Interviewer: The target is a bacterial VOC domain-containing protein: MTGNPVEDLPVEVIGIDHLYIAVSDMARAEIFYDKVFAMLGFRKNTFCLNDEAHVQYYNRHFGYVLRPARSTQAHDSYAPGLHHFCFRVDTAAEVERLARHLNACGIEASPARHYPDYAPDYVATFFTDPDGIRLEITNYREERRQRHDHWDDLPGAGSEPCCTDEEGR

The starting design is a 70-residue minibinder: MEISLSENGILFITFDEDSPDAEHLAFDIVNLFRSGLSDEELRERLREAARRYGLMSEEDIERIVELRNR

The two are predicted to dock like this:
């Protein structure tokens, strides 16, 4: 593997390490996310950076950090930026249980429904944080397990652009 | 850099600049502070972060180690 730098690529991304969510009201957001992340088995840490409170939720895989927004502009899922974020749990029964617990603690979450257009066994619940950031919880579907488990055996599908027009856009 | 630890265990970190590098370094400090690393491992990892970002002195590193051990 030592040699031409071009031959050392591609580098594999093995996960999302963390993300930051800017929130309009740290106390309100903390109340909301404490409930959600307790159900999802996250731990919590708080720190201040340059007089701004930060709340980090984390598990063994990644961090989800709340920080104060510095703008009063409302979140818009159809502006350039975050449309939604989806957590993956193991089973459809876990998704159903989470939907019930979210509602029981006062977070309006959709009933766990099947979405066969996404995958035959796709189950999901949807809810929204206090700033309108859209959140989803889904199960680990069989087609994703097959992709994960057999990655090295799969062909390099999608090597060509999916969306081009007659002018090459 | 300035750093202190409250009675409730909250780290307060202040840099002279407001930059993505300061945010990244603060995140690294917080995670390393709460790690199970030995003091020497903590120093080594903090020195690596200092080389990457340039916002933390050796005095700052020793302060972080001291705060974790009280």
């Amino acid at each position: 593997m030592t040699g031409n730098p071009v031959e050392d690529l591609p580098v594999e991304v093995i996960g999302i390490d963390h993300l930051y969510i800017a929130v309009s009201d740290m106390a309100r957001a903390e109340i909301f996310y404490d409930k959600v992340f307790a159900m999802l088995g996250f731990r919590k840490n708080t720190f201040c950076l340059n007089d701004e409170a930060h709340v980090q939720y984390y598990n063994r895989h990644f961090g989800y950090v709340l920080r104060p927004a510095r703008s009063t502009q409302a979140h818009d899922s159809y502006a350039p930026g975050l449309h939604h974020f989806c957590f993956r749990v193991d089973t459809a029964a876990e998704v159903e249980r989470l939907a019930r617990h979210l509602n029981a603690c006062g977070i309006e979450a959709s009933p766990a429904r099947h979405y066969p257009d996404y995958a035959p066994d796709y189950v999901a619940t949807f809810f929204t944080d206090p700033d309108g950031i859209r959140l989803e919880i889904t199960n680990y579907r069989e087609e994703r397990r097959q992709r994960h488990d057999h990655w090295d055996d799969l062909p390099g599908a999608g090597s060509e652009p999916c969306c081009t027009d007659e002018e090459g856009r | 850099m300035e750093i202190s630890l409250s009675e409730n265990g909250i780290l307060f970190i202040t840099f002279d600049e407001d930059s993505p590098d300061a945010e990244h370094l603060a995140f690294d400090i917080v995670n390393l502070f709460r790690s199970g690393l030995s003091d020497e491992e903590l120093r080594e990892r903090l020195r690596e972060a200092a080389r990457r970002y340039g916002l933390m002195s050796e005095e700052d590193i020793e302060r972080i180690v001291e705060l974790r051990n009280r």

Where do they meet?

Designer: The binder's second strand pairs with the target backbone at Cys48 and Asn50, and the following loop reaches target Arg70. The binder's first helix lies across the target's sheet, covering Phe47 and Leu49 and reaching His18, Tyr20 and Val65. Every structure and outcome here is computed, with no experimental confirmation.

Interviewer: Call the best design so far the template. Does the first round, p.Phe12Glu + p.Thr14Ser + p.Asp18Gln, loosen its predicted hold?

Designer: Binder Phe12 rests on target Cys48, Thr14 grazes target Asn50, and Asp18 forms a salt bridge with target Arg70. Yes, the predicted hold is reduced. No reliable pose emerges, so losing the charge pair is only a possible cause.

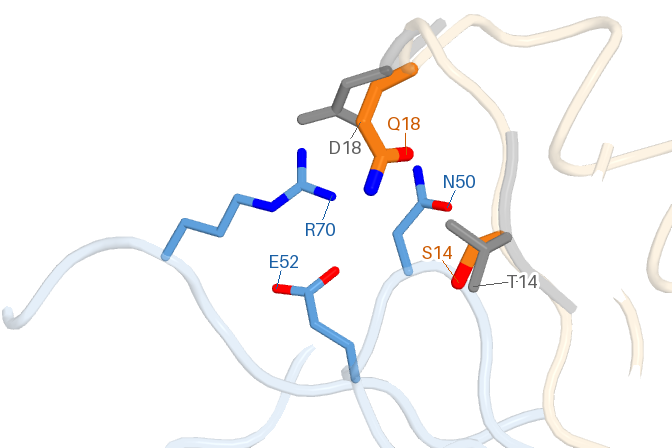
Replacements p.Asp18Gln + p.Thr14Ser near target Asn50, Glu52 and Arg70, with old side chains gray, new ones orange and target residues blue. Each close-up shows one of several predicted models, with close polar atoms joined by dashes; only those that persist from model to model count as bonds in the text.

Interviewer: Would p.Ile10Trp + p.Ala26Met + p.Asn31Ser be expected to keep, gain or lose binding?

Designer: Binder Ile10 lies against target Thr46 and Phe47, Ala26 meets target Leu49, and Asn31 hydrogen-bonds to target Gln56. It is predicted to lose a great deal. The variant cannot be placed with confidence; the two larger side chains may crowd the interface.

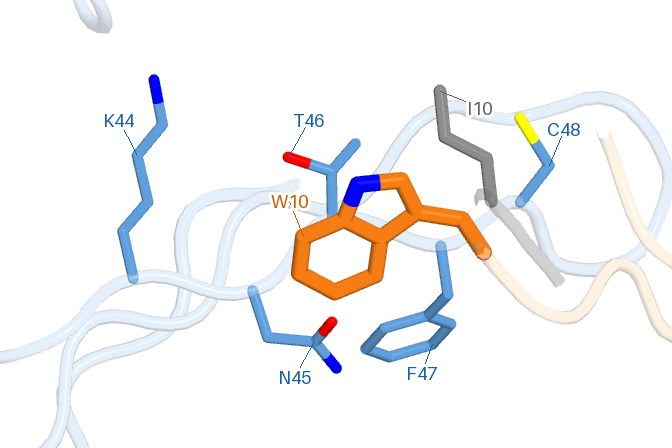
Replacement p.Ile10Trp, laid onto the earlier pose, near target Thr46, Phe47 and Cys48.

Interviewer: Would p.Ile10Thr + p.Ser57Asp raise or lower modelled binding?

Designer: Binder Ile10 touches target Thr46 and Phe47, while Ser57, in a loop, has no lasting contact. The prediction is that binding rises, making this the template. Thr10 keeps the packing and adds a hydrogen bond to target Thr46. Threonine is branched like isoleucine but carries a hydroxyl, which plausibly suits that polar neighbor, though Asp57 may contribute.

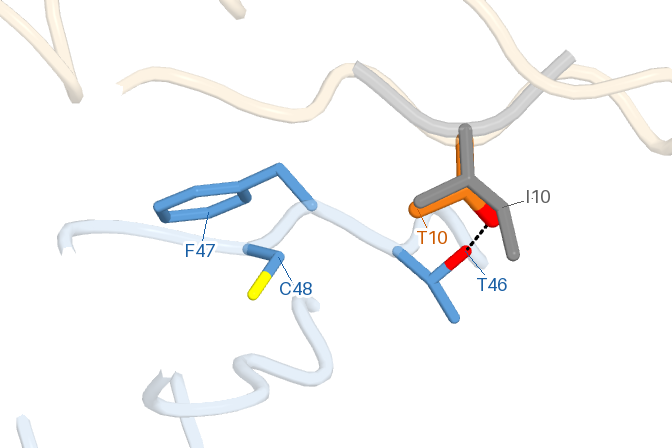
Replacement p.Ile10Thr beside target Thr46, Phe47 and Cys48.

Interviewer: Rank p.Thr10Ile + p.Phe12Thr + p.Arg34Phe against the template.

Designer: Binder Thr10 bonds to target Thr46, Phe12 covers target Cys48, and Arg34, on the first helix, leans on target Asn45. The template is predicted to bind more strongly. All three new residues keep the packing, but the hydrogen bond to Thr46 goes, which may explain the drop.

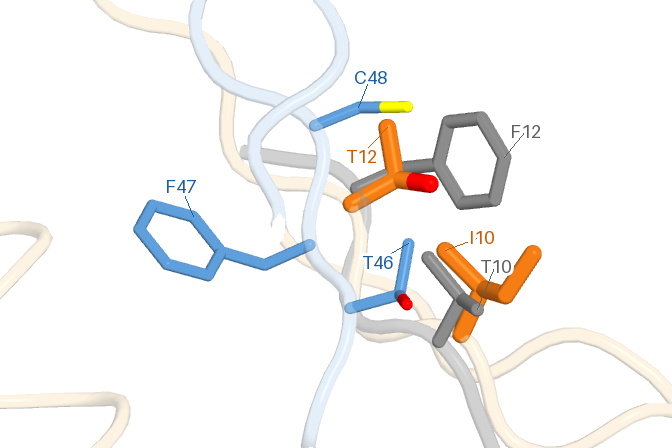
Replacements p.Thr10Ile + p.Phe12Thr beside target Thr46, Phe47 and Cys48.

Interviewer: How is computed binding affected by p.Asn8Asp + p.Phe12Ser + p.Arg34His?

Designer: Binder Asn8 has no stable partner, while Phe12 and Arg34 meet target Cys48 and Asn45 respectively. Predicted binding improves, and this becomes the template. His34 still rests on Asn45, Ser12 only brushes Cys48, and Asp8 stays free. Binder Ile13 loses its packing against target Leu49, and Glu17 its bond to target Asn50, so the contacts do not explain the gain.

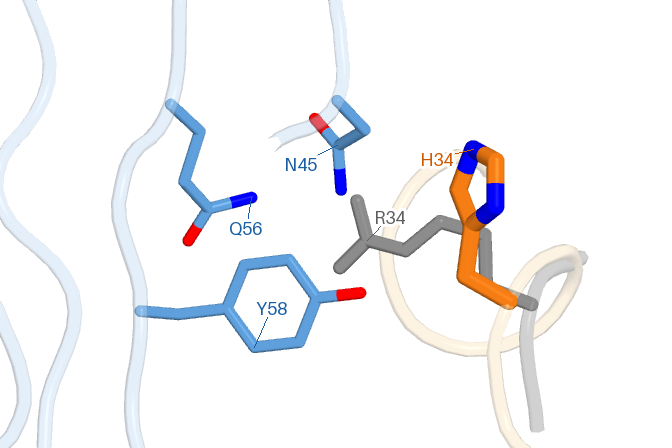
Replacement p.Arg34His near target Asn45, Gln56 and Tyr58.

Interviewer: Does p.Thr14Asn + p.Asp18Tyr + p.Asn31Leu weaken the predicted hold?

Designer: Binder Thr14 skims target Asn50, Asp18 pairs with target Arg70, and Asn31 bonds to target Gln56. Yes, the modelled hold is far weaker. Asn14 bonds to the target backbone at Asn50 and Asp51, Tyr18 lies on target Leu49 and Asn50, and Leu31 meets target Tyr58. These additions apparently cannot repay the lost salt bridge and Gln56 bond. Binder Thr10 also stops packing against target Thr46.

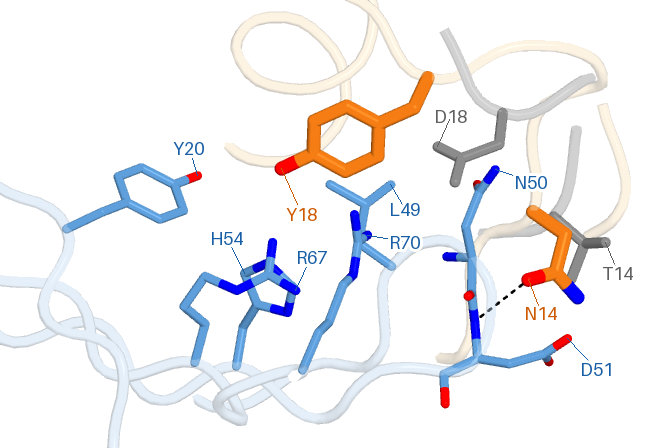
Replacements p.Asp18Tyr + p.Thr14Asn near target Leu49, Asn50, Asp51 and Arg70.

Interviewer: Is p.Thr10Ile + p.His34Phe + p.Asp57Ser predicted to keep, gain or lose binding?

Designer: Binder Thr10 engages target Thr46 and Phe47, His34 touches target Asn45, and Asp57 has no steady partner. A large loss is expected. Ile10 retains only Phe47, and Phe34 makes no lasting contact, although binder Glu17 regains its bond to target Asn50. Two hydrophobic side chains probably suit these polar neighbors poorly.

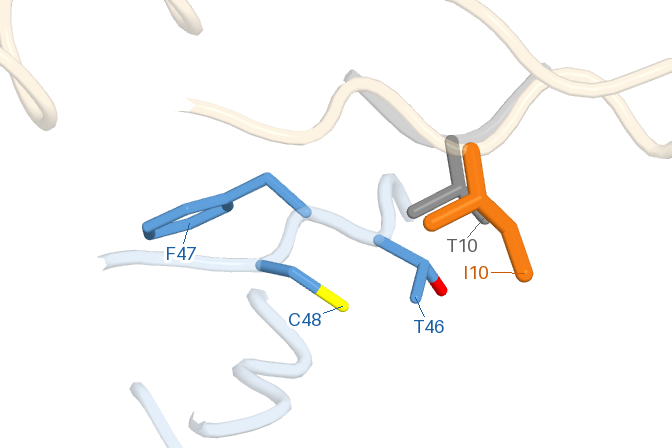
Replacement p.Thr10Ile beside target Thr46, Phe47 and Cys48.

Interviewer: Would p.Leu11Met + p.Glu17Phe + p.Val30Glu be expected to raise or lower binding?

Designer: Binder Leu11 pairs backbones with target Cys48, Glu17 grazes target Asn50, and Val30 sits on target Phe47. Predicted binding falls sharply. There is no dependable pose to inspect, but burying a carboxylate against that aromatic ring would likely be costly.

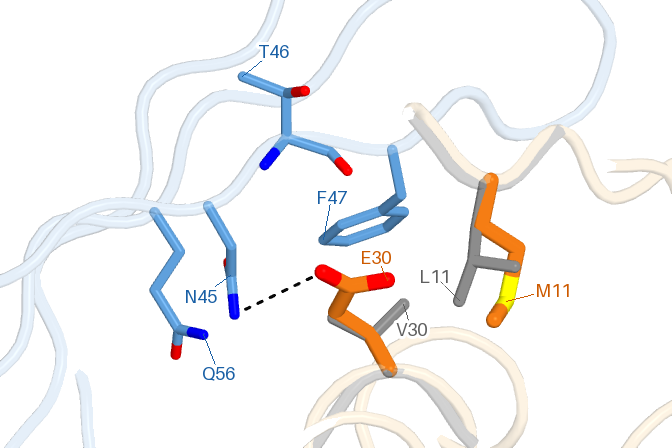
Replacements p.Val30Glu + p.Leu11Met near target Asn45, Thr46, Phe47 and Gln56.

Interviewer: Which is predicted to bind more strongly, p.Gly9Tyr + p.Leu11Thr + p.Val30Ile or the template?

Designer: Binder Gly9 just reaches target Thr46, Leu11 pairs with target Cys48, and Val30 covers target Phe47. The template, by a wide predicted margin. The variant's placement is uncertain. Added bulk or a disturbed pairing strand could be responsible, and this round cannot separate them.

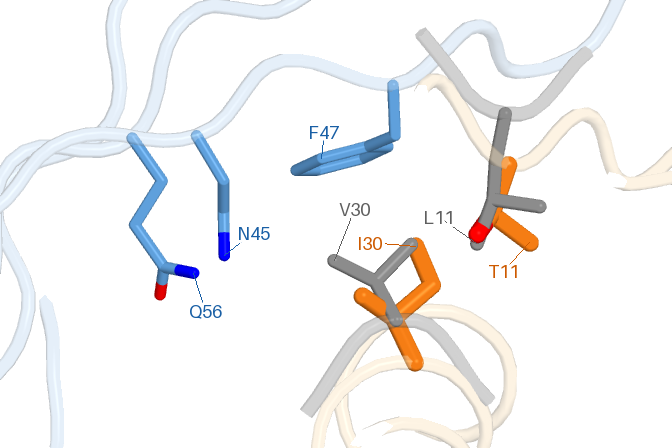
Replacements p.Leu11Thr + p.Val30Ile near target Asn45, Phe47 and Gln56.

Interviewer: What does p.Glu17Ala + p.His34Tyr do to predicted binding?

Designer: Binder Glu17 lightly touches target Asn50, and His34 rests on target Asn45. Computed binding suffers badly. Ala17 and Tyr34 make much the same contacts as their predecessors, which leaves the loss unexplained.

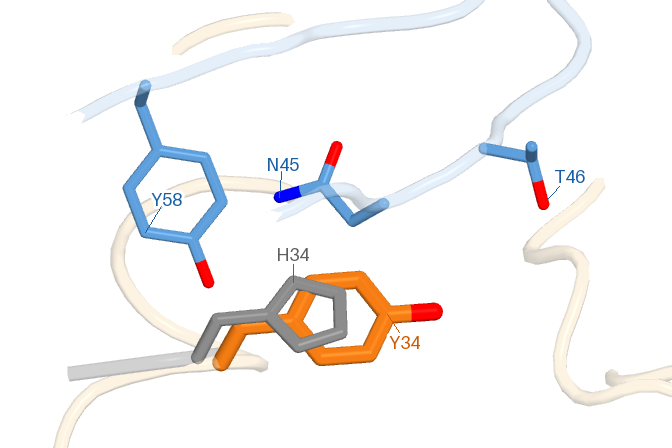
Replacement p.His34Tyr near target Asn45, Thr46 and Tyr58.

Interviewer: Does p.Thr10Arg + p.Phe15Met + p.Asp18Asn reduce the modelled hold?

Designer: Binder Thr10 engages target Thr46 and Phe47, Phe15 covers target Leu49 while its backbone bonds to target Asn50, and Asp18 pairs with target Arg70. Yes, the predicted hold is greatly reduced. Arg10 and Met15 preserve their positions' contacts, and binder Ile13 and Glu17 recover theirs. Asn18, however, offers Arg70 only a hydrogen bond, suggesting that the negative charge matters.

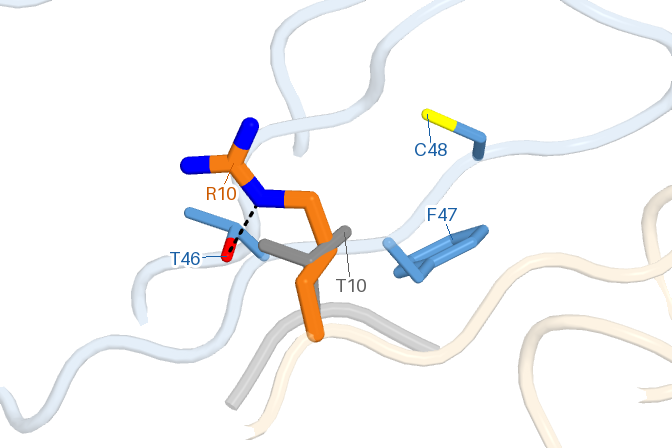
Replacement p.Thr10Arg beside target Thr46, Phe47 and Cys48.

Interviewer: Is p.His24Asn + p.Asp28Glu + p.Leu42Ile expected to keep, gain or lose binding?

Designer: Binder His24 and Asp28 sit on the first helix and Leu42 on the second, none in steady contact with the target. It is expected to gain, and becomes the template. The new residues also lack lasting contacts, but the backbone of binder Glu17 bonds to target Asn50 again. The benefit may be indirect, through how the helices settle.

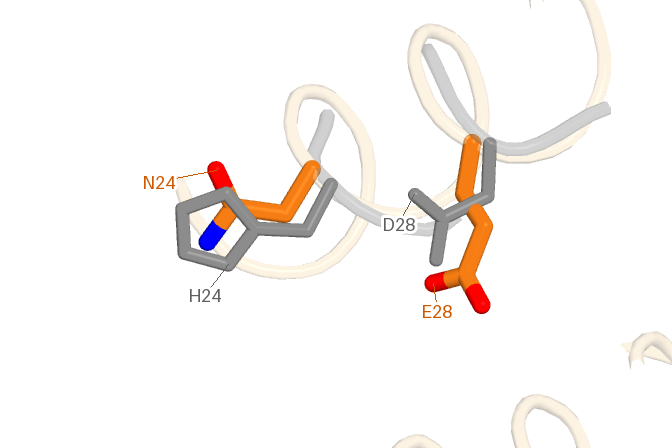
Replacements p.His24Asn + p.Asp28Glu, with no target residue close enough to draw.

Interviewer: Relative to that template, would p.Ala26Gly + p.Phe27Lys + p.His34Phe be expected to raise or lower binding?

Designer: Binder Ala26 meets target Leu49, Phe27 nestles among target His18, Tyr20, Gln56 and Val65, and His34 touches target Asn45. It is predicted to lower it. Gly26 hardly reaches Leu49, Lys27 keeps only Tyr20, and Phe34 stays on Asn45. Binder Ile13 regains Leu49, but Phe15 and Glu23 leave it, and the Asp18 salt bridge breaks. Thinning the helix's hydrophobic face probably unsettles its surroundings.

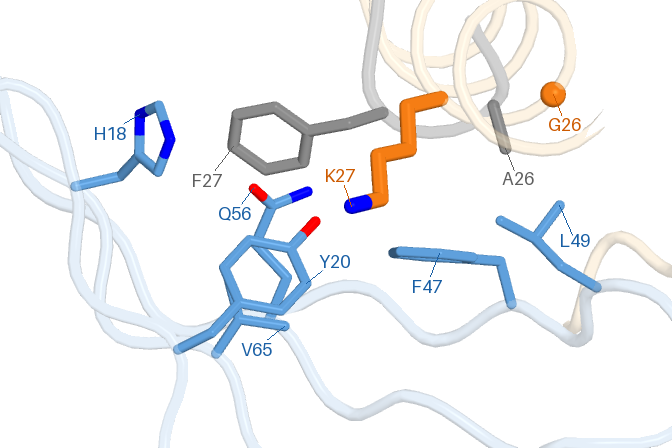
Replacements p.Phe27Lys + p.Ala26Gly near target His18, Tyr20, Leu49 and Val65.

Interviewer: Rank p.Ala26Trp + p.Phe27Thr + p.Asn31Gln against the template.

Designer: Binder Ala26 faces target Leu49, Phe27 covers the patch around target Tyr20, and Asn31 bonds to target Gln56. The template is far stronger in the prediction. No trustworthy pose results. Tryptophan may be too large for its place, and threonine too small to stand in for the ring.

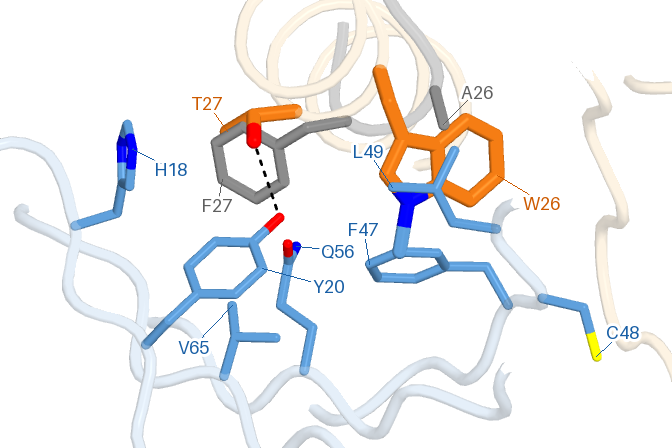
Replacements p.Phe27Thr + p.Ala26Trp near target Tyr20, Phe47, Leu49 and Val65.

Interviewer: How is modelled binding affected by p.Leu11Val + p.Glu17Trp + p.Asp18Ser?

Designer: In this template, binder Leu11 pairs backbones with target Thr46 and Cys48, Glu17 bonds to target Asn50, and Asp18 pairs with target Arg70. Predicted binding drops steeply. Val11 keeps the strand pairing, but Trp17 and Ser18 merely brush their partners, and binder Glu23 shifts its salt bridge from target Arg67 to Arg70. That points tentatively to the loop's lost anchors.

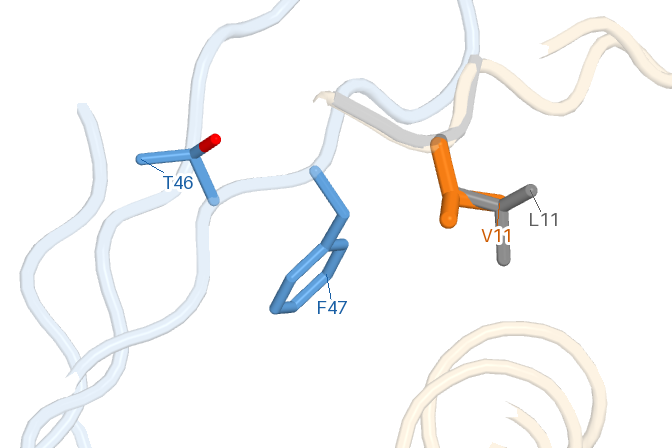
Replacement p.Leu11Val beside target Thr46 and Phe47.

Interviewer: Does p.Phe27Leu + p.His34Gly loosen the predicted hold?

Designer: Binder Phe27 contacts target His18, Tyr20, Gln56 and Val65, and His34 meets target Asn45. Yes, the computed hold is much looser. Leu27 trades Tyr20 for target Phe47, and Gly34 loses contact. Binder Thr10's packing and Leu11's backbone bond with target Thr46 also go. Either missing ring could matter, and glycine may weaken the helix.

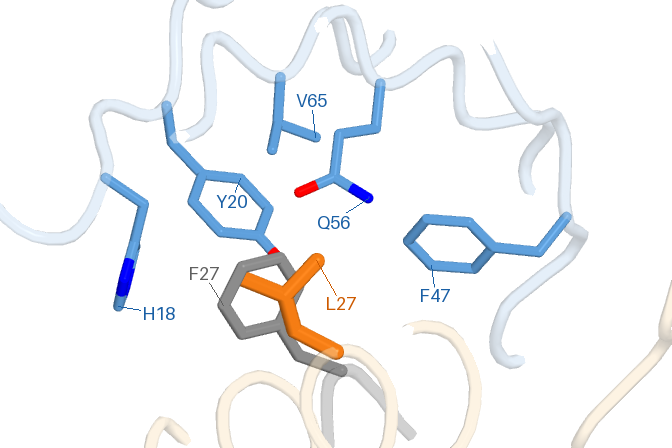
Replacement p.Phe27Leu among target His18, Tyr20, Phe47, Gln56 and Val65.

Interviewer: Would p.Asp8Asn + p.Thr10Ile + p.Thr14Ser be expected to keep, gain or lose binding?

Designer: Binder Asp8 has no regular partner, Thr10 bonds to target Thr46, and Thr14 skims target Asn50. A heavy loss is predicted. Asn8 and Ser14 make no new contacts. Ile10 still packs but lacks the hydroxyl, and binder Leu11 loses its backbone bond to Thr46, so that end of the strand seems less secure.

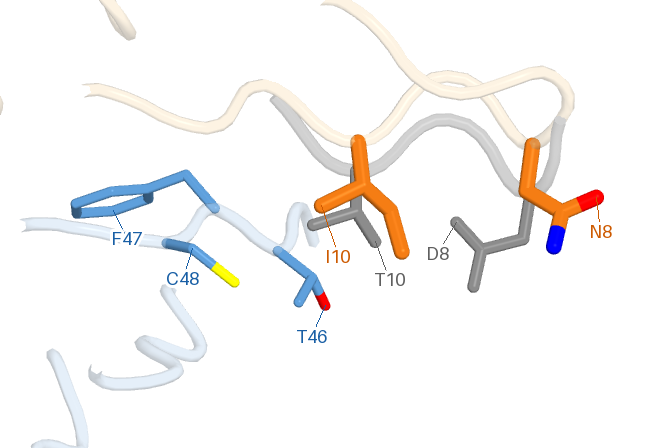
Replacements p.Thr10Ile + p.Asp8Asn with target Thr46, Phe47 and Cys48.

Interviewer: Would p.Asp18Glu + p.Ala22Thr + p.Phe27Gln raise or lower computed binding?

Designer: Binder Asp18 pairs with target Arg70, Ala22 grazes target Leu49, and Phe27 covers the patch around target Tyr20. Lower binding is expected. Glu18 keeps the salt bridge, Thr22 stays marginal, and Gln27 hydrogen-bonds to target Tyr20 and Gln56. Those bonds may be worth less than the ring's broad packing. Backbone bonds to target Thr46 and Asn50, from binder Leu11 and Glu17, also disappear, as does the salt bridge to target Arg67.

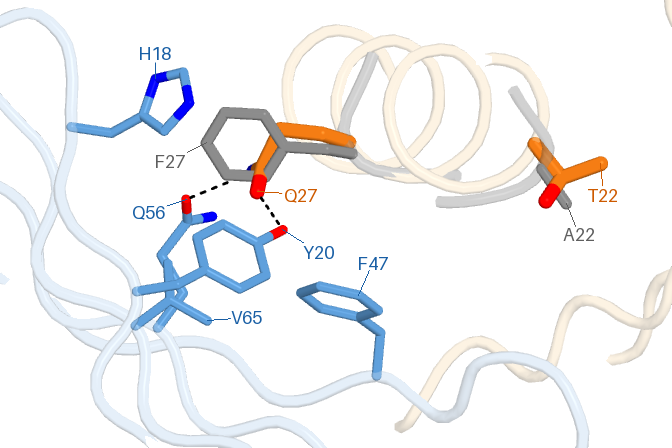
Replacements p.Phe27Gln + p.Ala22Thr with target His18, Tyr20, Gln56 and Val65.

Interviewer: Which design comes out best overall?

Designer: The one carrying p.Asn8Asp + p.Ile10Thr + p.Phe12Ser + p.His24Asn + p.Asp28Glu + p.Arg34His + p.Leu42Ile + p.Ser57Asp. It is predicted to bind far better than the start, with a confidently modelled interface. Its sequence is: MEISLSEDGTLSITFDEDSPDAENLAFEIVNLFHSGLSDEEIRERLREAARRYGLMDEEDIERIVELRNR

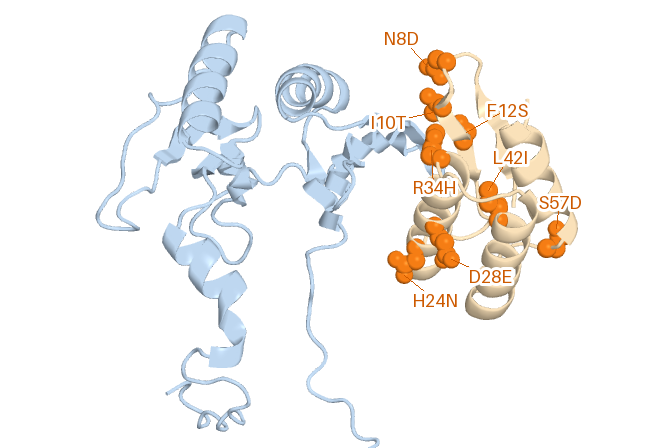
The final complex, with the target pale blue, the binder pale orange and side chains that differ from the start as orange spheres.

Interviewer: What does this target want from a binder?

Designer: The predictions favor a strand whose backbone, at binder positions 11 and 13, pairs with target Thr46, Cys48 and Asn50, with threonine at 10 supplying both packing and a hydrogen bond. In the loop, they favor Phe15 on target Leu49 and an acid at 18 for target Arg70.

On the helix, the favored pattern is Glu23 for target Arg67, a small Ala26 against target Leu49, and aromatic Phe27 over target His18, Tyr20, Gln56 and Val65. Hydrophobic Val30 covers target Phe47, while polar Asn31 and His34 meet target Gln56 and Asn45.

Because replacements come in groups, each preference is an inference. Still, the predictions argue against neutralizing binder position 18, removing the ring at 27, enlarging 26, returning 10 to isoleucine, or putting phenylalanine, tyrosine or glycine at 34.